The target was the hydrogenase maturation factor HypA from Thermoproteaceae: MHEWSLALSIVQTLDRWARERDVQIKRVVVSVPSVSQLDLSIMREAFDMLKQDSRLSNAVLDLKVRSPKYRCRSCGYEFGQEEVDEQIKRLAGEYGEEYPLHLMPELLPTFVRCPRCGSHDIEAELSVKIDEVETI

The starting design was an 87-residue helical minibinder: NDLVEAAILWFMLVRDFGGSKRGRRDAKKAKAMLEEVIEFVYKFGGRERLLADKSEAKAKLEKFDPKLAAEFERIFDETLARVEAQQ

The two are predicted to dock like this:
């Protein structure tokens, strides 16, 4: 369900963008954060159906999975998804679930601490991004 | 199971993080997400599926805090009543 909602948002946003510029879109690069656990095959299927009758009708969707990078705003320490995953698994395992956070990845700083200083003041890009648009 | 996951997310924020301003703010956001998931499952999965998901979520939450699990049920029932009244 998330995949179809996201694909629709992408198509509508880019169709509006393309109409304003009177161009056709031939390729879209979208990166998804790994923590979202999006099914890329469903997302591609949704894009292929929803792009019809739009400025993206002949576009190819290039989907990439992005492992977020994390930075502590308190001490400056930079860390990867592995350190975050270990903390989340410990919390979620208590409740018998693996990753309840995938519905709202932006809440991650509440659950996770900087490995160096323990701060919750953590910066990361956790959203789905349109990285590149190629036009004709 | 999106409903069970949304219920657990909300429950964790209230139970384990409700002592901080950030935790309480995020609990409000998680409650709103839970309400959206209830509406979505009702619309696309139907009432029977939604009630089965409610029972699964309640059973998981009761093990940790029966009073907070009852609050989940109240949120669920109020949301379902609202969604059904909109039809």
């Amino acid at each position: 369900m998330h995949e179809w909602s996201l694909a629709l948002s992408i198509v509508q946003t880019l169709d509006r963008w393309a109409r304003e510029r009177d161009v056709q879109i031939k390729r879209v690069v979208v990166s998804v954060p790994s923590v979202s656990q999006l099914d890329l095959s469903i997302m591609r299927e949704a894009f292929d159906m929803l792009k019809q009758d739009s400025r993206l009708s002949n576009a190819v969707l290039d989907l990439k999975v992005r492992s977020p990078k994390y930075r502590c705003r308190s001490c400056g320490y930079e860390f990867g998804q592995e350190e975050v995953d270990e903390q989340i698994k410990r919390l979620a395992g208590e409740y018998g679930e693996e990753y309840p956070l995938h519905l709202m990845p932006e809440l991650l700083p509440t659950f996770v601490r900087c490995p160096r200083c323990g701060s919750h003041d953590i910066e990361a890009e956790l959203s789905v991004k349109i990285d590149e648009v190629e036009t004709i | 199971n999106d409903l069970v996951e949304a219920a657990i997310l909300w429950f964790m924020l209230v139970r384990d993080f409700g002592g901080s301003k950030r935790g309480r703010r995020d609990a409000k956001k998680a409650k709103a997400m839970l309400e959206e998931v209830i509406e979505f499952v009702y619309k696309f999965g139907g009432r029977e599926r939604l009630l089965a998901d409610k029972s699964e979520a309640k059973a998981k939450l009761e093990k940790f805090d029966p009073k907070l699990a009852a609050e989940f049920e109240r949120i669920f029932d109020e949301t379902l009543a609202r969604v059904e009244a909109q039809q």

The site centered on a largely hydrophobic stretch of HypA, from L91 to F111, that ran from a helix through a loop into another helix. Binder helix 1 lay against the target's Y95, M104 and F111. Helix 2 reached the target's M104, L107, T110 and N-terminal M1, while helix 3 met the target's E94, Y95 and E97.

All structures and outcomes here were computed rather than measured, with changes in binding read from how a structure prediction model scored each interface. Each mutant was built on and compared with the baseline, meaning the best design so far.

## Mutant 1: D26L

D26L, in binder helix 2, made predicted binding far weaker. The aspartate had rested against target L107 and hydrogen-bonded to target T110. Leucine is similar in size but its side chain cannot form that bond, a plausible reason why the binder could no longer be placed with confidence.

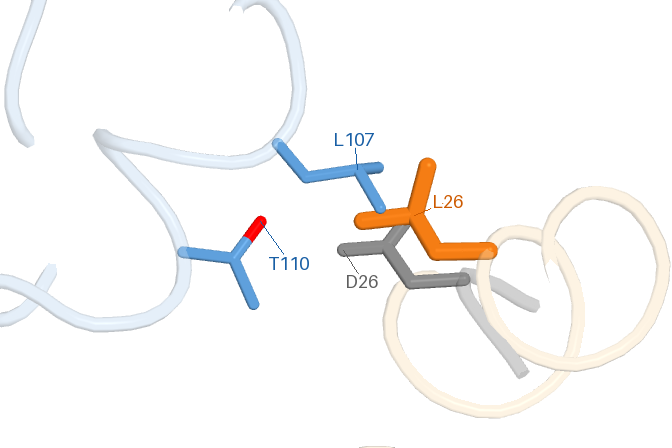
D26L near target L107 and T110, with the old side chain in gray, the new one in orange and target residues in blue. Dashes in these pictures mark polar contacts in a single prediction; the text goes by what most predictions agree on, which may be fewer bonds.

## Mutant 2: R22N

R22N, also in helix 2, underperformed in silico. The long arginine had leaned on target T110, which the shorter asparagine hardly reached, and binder F17 lost its contact with T110 too. Reach may therefore matter here.

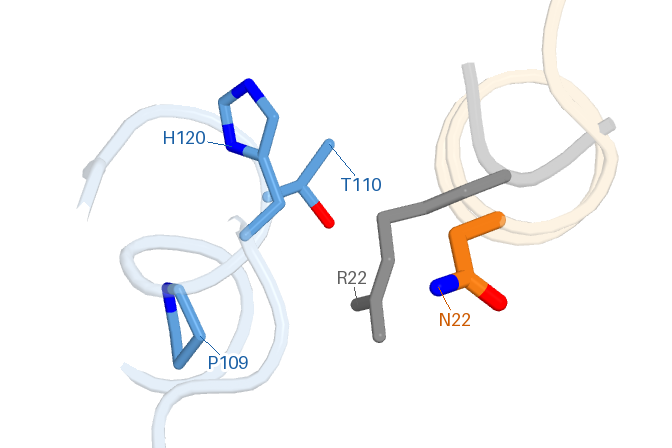
R22N with target P109, T110 and H120.

## Mutant 3: D26N+F40W

The helix 2 pair D26N+F40W was inferior by the score. Asparagine kept both the contact with target L107 and the hydrogen bond to target T110, but the bulky tryptophan only grazed target M1, where phenylalanine had fitted. Binder E5 and M33 gained contacts with the target loop, while binder R15 lost its salt bridge to target E94. Neither mutation can be blamed separately.

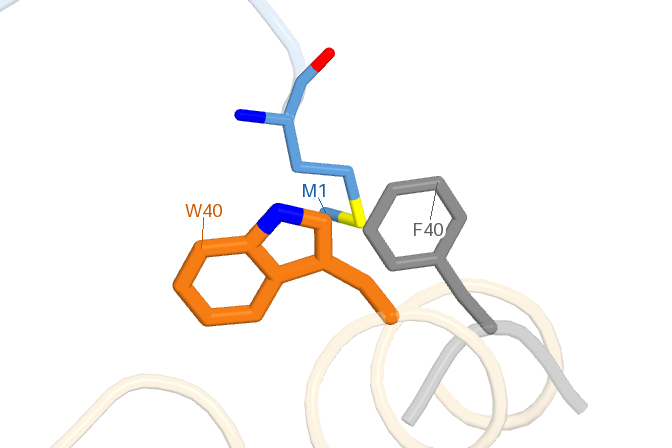
F40W beside target M1.

## Mutant 4: F11L

F11L, in helix 1, was computed to be unfavorable. The phenylalanine ring had lain against target Y95, and leucine made little contact there. Binder R15 settled against Y95 instead, but both it and binder F64 lost interactions with target E94. An aromatic ring seems the better partner for this tyrosine.

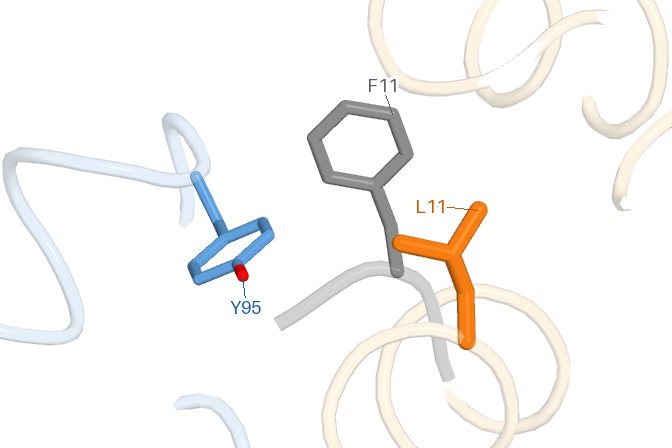
F11L beside target Y95.

## Mutant 5: K60Y

K60Y, in helix 3, left predicted binding about the same and was not kept. A salt bridge to target E97 gave way to a hydrogen bond with the backbone of target Y95, and binder F64 lost contact with target E94. The exchange may have roughly balanced out.

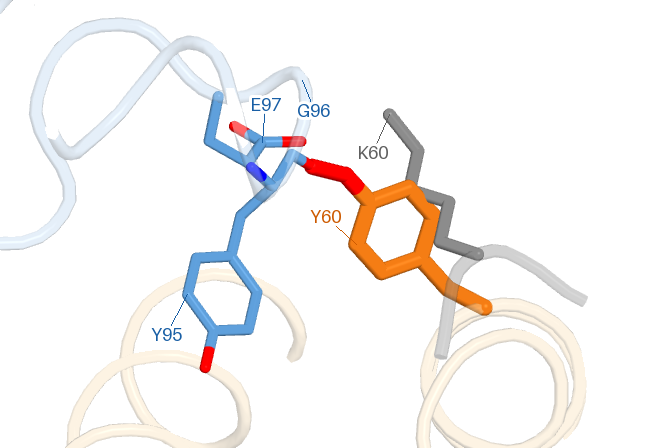
K60Y with target Y95, G96 and E97.

## Mutant 6: M33F

M33F, in helix 2, was predicted to be tolerated, leaving the baseline unchanged. Methionine had touched target M104, and phenylalanine covered target L103 as well, although binder E5 stopped resting against target H102. Either large hydrophobic side chain apparently suited this greasy loop.

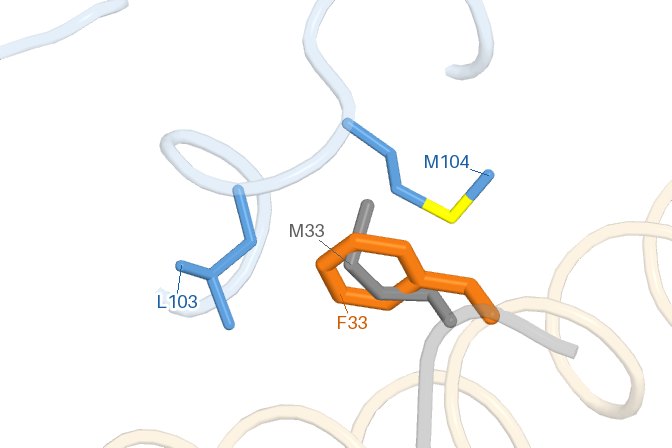
M33F with target L103 and M104.

## Mutant 7: A6Y

A6Y, in helix 1, scored about level with the baseline and was set aside. Alanine had only brushed target L103, whereas tyrosine lay against both L103 and M104. Binder E5 shifted its packing from target H102 to L103. Covering more of the loop brought no evident benefit.

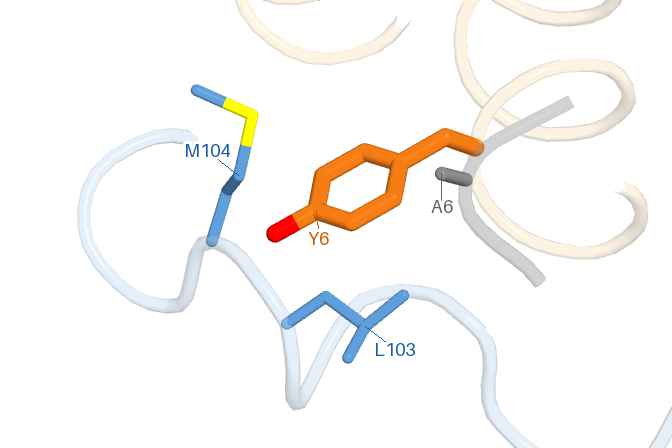
A6Y with target L103 and M104.

## Mutant 8: D26L+K29Y

D26L+K29Y, both in helix 2, underperformed badly in silico. Binder K29 had only skimmed target M104 and L107, and with no reliable pose, the tyrosine's contacts could not be read. D26L alone had already done similar damage, so the tyrosine evidently did not rescue it.

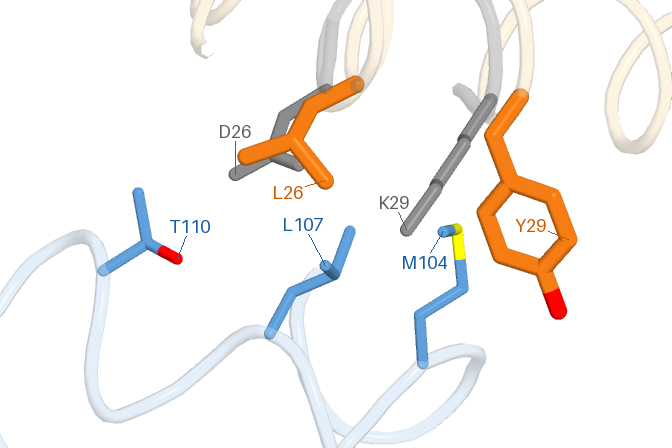
D26L+K29Y with target M104, L107 and T110.

## Mutant 9: F17S

F17S, in helix 1, was predicted to be severely damaging. Phenylalanine had nestled among target L91, T110 and F111, spanning both ends of the site's main stretch. Small, polar serine probably could not fill that space, and no trustworthy arrangement of the complex emerged.

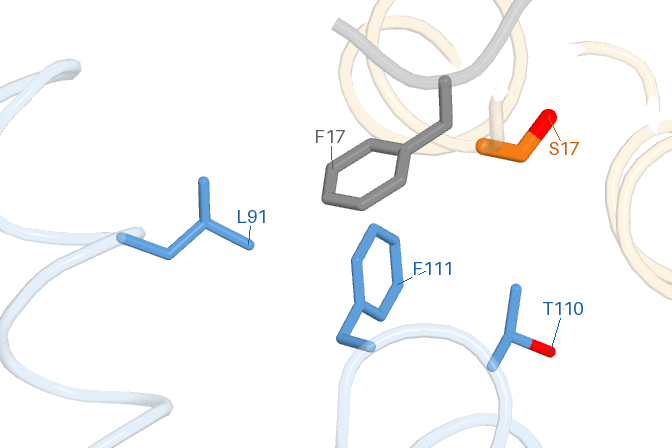
F17S with target L91, T110 and F111.

## Mutant 10: M12L+D26Y

Predicted binding was far weaker with M12L+D26Y. In helix 1, binder M12 had contacted target Y95 and F111, while binder D26 had supplied the hydrogen bond to target T110. The mutant's placement was uncertain, and this pair alone could not show which change was responsible.

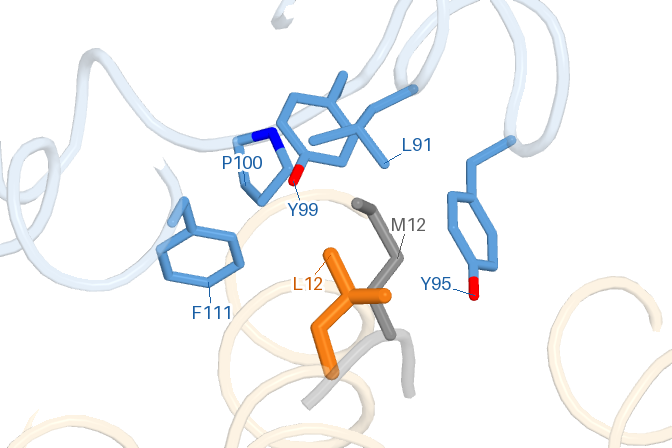
M12L with target L91, Y95, Y99, P100 and F111.

## Mutant 11: D26Y

D26Y alone was far inferior by the score. It too left the pose unresolved, so it was enough to explain the previous result, and the effect of M12L remained unknown. Among the replacements for binder D26, only asparagine preserved the modelled complex, suggesting that the spot beside target L107 and T110 suits a short hydrogen-bonding side chain.

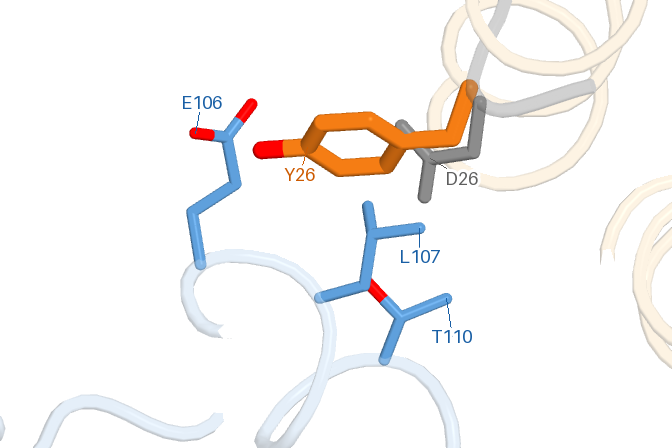
D26Y with target E106, L107 and T110.

## Mutant 12: V41D

V41D, in helix 2, outperformed the starting design in silico and became the baseline. Valine had made no consistent contact with HypA, but aspartate sat against target M1. In helix 1, binder D2 gained contact with target L103, and binder E5 reached target P100 and hydrogen-bonded to the backbone of target H102. An acidic group may suit the target's N-terminus, although no salt bridge was seen there.

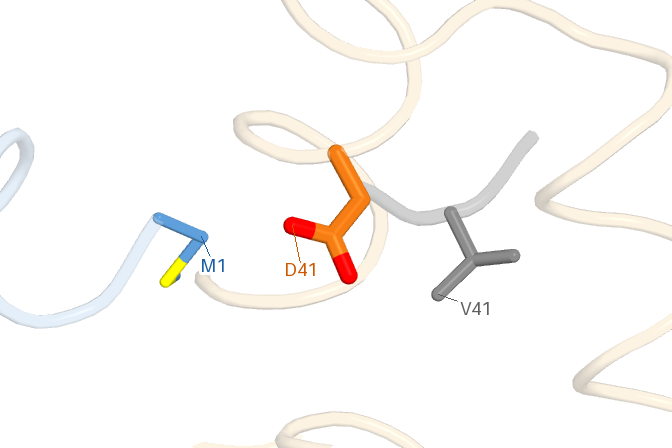
V41D beside target M1.

## Mutant 13: I38V+A70K

I38V+A70K was computed to be favorable, and both mutations were carried forward. Neither position, in helices 2 and 4 respectively, touched the target steadily before or after. Binder E5 gained contact with target L103 and binder L9 lost contact with target L101, but these shifts do not explain the improvement.

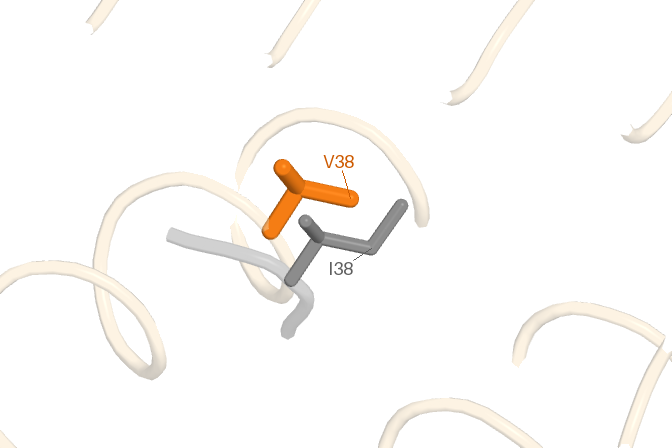
I38V, with no target residue near enough to be drawn.

## Mutant 14: G45L+K58L

With G45L+K58L, predicted binding was stronger, and the pair joined the baseline. In helix 2, glycine had scarcely met target M1, whereas leucine offered a hydrophobic side chain that lay against it. Position 58, in helix 3, had no lasting target contact either way. The M1 contact is the more visible explanation, but the mutations were not tested apart.

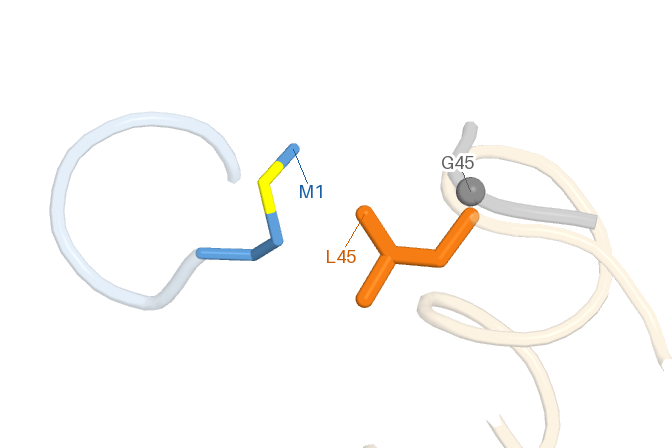
G45L beside target M1.

## Mutant 15: D2E+A6L

D2E+A6L, both in helix 1, was predicted to be damaging. By now binder D2 touched target M1, H2 and L103 and hydrogen-bonded to the backbone of M1 and H2. The longer glutamate kept only the L103 contact. The new leucine reached target L103 and M104, and binder E5 gained hydrogen bonds to target H102, but binder F17 slipped off target L91. Losing the hold on the N-terminus may have outweighed the gains.

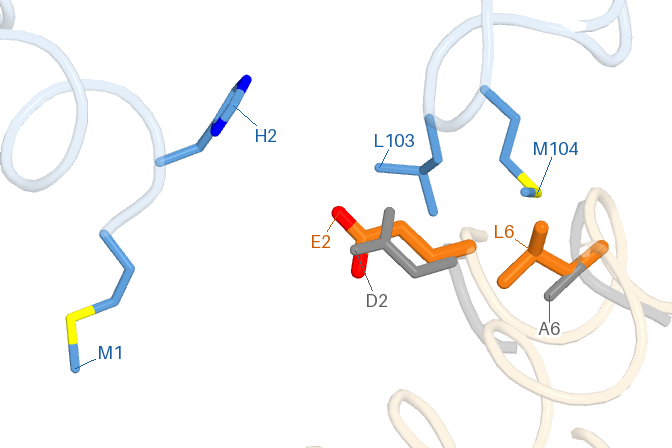
D2E+A6L with target M1, H2, L103 and M104.

## Mutant 16: F44Y+L45F

F44Y+L45F, in helix 2, was computed to be neutral and was not adopted. Tyrosine at position 44 kept the contact with target L8 but lost that with target M1, while phenylalanine at 45 met M1 as leucine had. Binder L9 also picked up target L107. This patch seemed to accept more than one combination of large side chains.

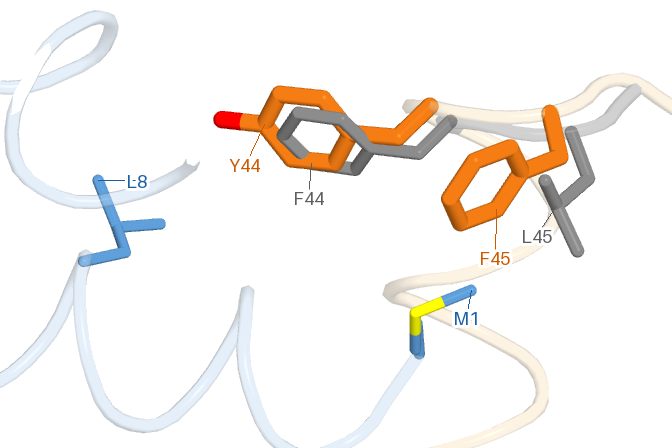
F44Y+L45F with target M1 and L8.

## Mutant 17: R15I+M33G

R15I+M33G underperformed the baseline in silico. In helix 1, isoleucine could not keep arginine's hydrogen bond to target Y95. In helix 2, glycine gave up nearly all of methionine's contact with target L103 and M104, and may also have loosened the helix. Binder E5 gained bonds to the target loop's backbone, but binder D2 lost its bonds to target M1 and H2. Either mutation could have contributed.

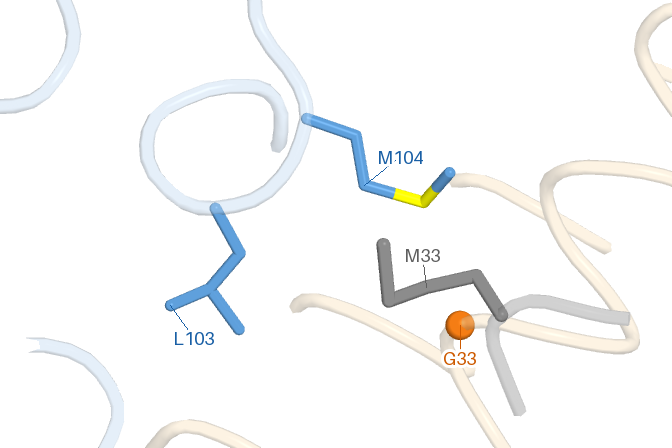
M33G with target L103 and M104.

## Mutant 18: L13Q

L13Q, in helix 1, was computed to be highly unfavorable. Leucine had been tucked against target T110 and F111, and with glutamine the binder had no dependable position on HypA. Burying a polar amide against the target's aromatic ring was probably costly.

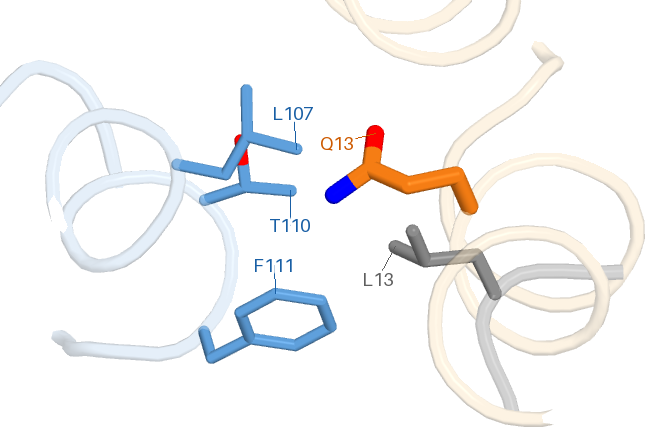
L13Q with target L107, T110 and F111.

## Mutant 19: A6L+F40V

A6L+F40V weakened predicted binding. Leucine in helix 1 again reached target L103 and M104, but valine in helix 2 lost the contacts that phenylalanine had made with target M1, W4 and S5. Binder E5 gained hydrogen bonds to target H102, while binder D2 and M33 lost packing against target M1 and L103, respectively. The missing ring is a plausible cause, though A6L was never tested alone and both mutants carrying it scored worse.

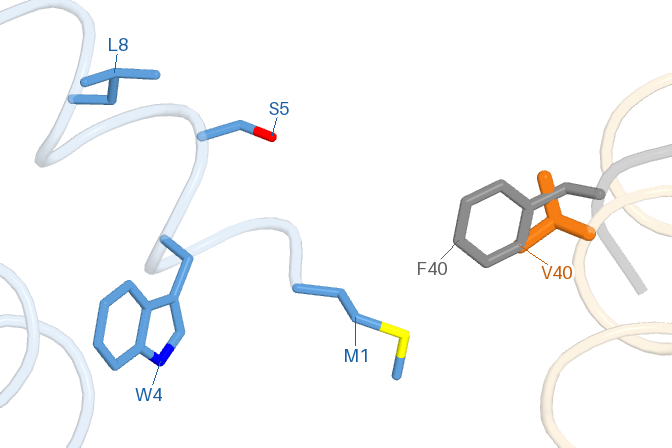
F40V with target M1, W4, S5 and L8.

## The final design and what HypA wants

The best design was mutant 14, which carried I38V+V41D+G45L+K58L+A70K and had a confidently modelled interface, with far stronger predicted binding than the start.

Its sequence was: NDLVEAAILWFMLVRDFGGSKRGRRDAKKAKAMLEEVVEFDYKFLGRERLLADKSEALAKLEKFDPKLAKEFERIFDETLARVEAQQ

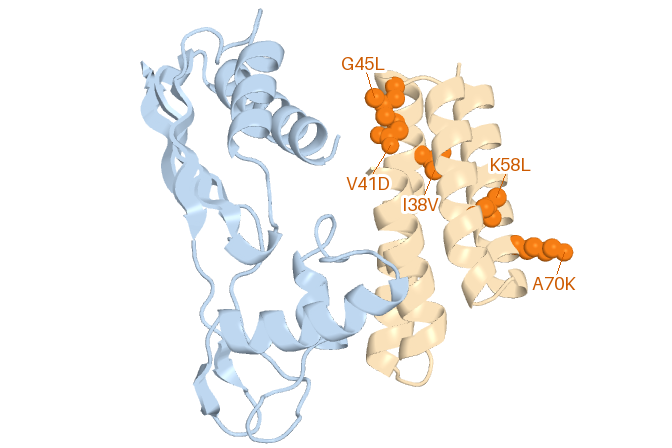
The whole final complex, with the target in pale blue, the binder in pale orange and side chains that differ from the start as orange spheres.

The predictions favored a hydrophobic face on binder helix 1 against target L91, Y95 and F111. The clearest evidence was for binder L13 and F17, followed by an aromatic ring at position 11, with binder I8, L9 and M12 completing that surface. Beside target T110, they favored a short hydrogen-bonding residue at binder position 26, as with aspartate, and arginine over asparagine at 22.

The improved designs also made more contact with the target's N-terminus. Here the predictions favored a combination of aspartates at binder positions 2 and 41, phenylalanine at 40, and large hydrophobic or aromatic side chains at 44 and 45, although only V41D was tested alone. Against target L103 and M104, either methionine or phenylalanine served at binder position 33, and extra bulk brought no predicted gain.

The changes most clearly to avoid, by these predictions, were polar residues at binder positions 13 and 17 and leucine or tyrosine at 26.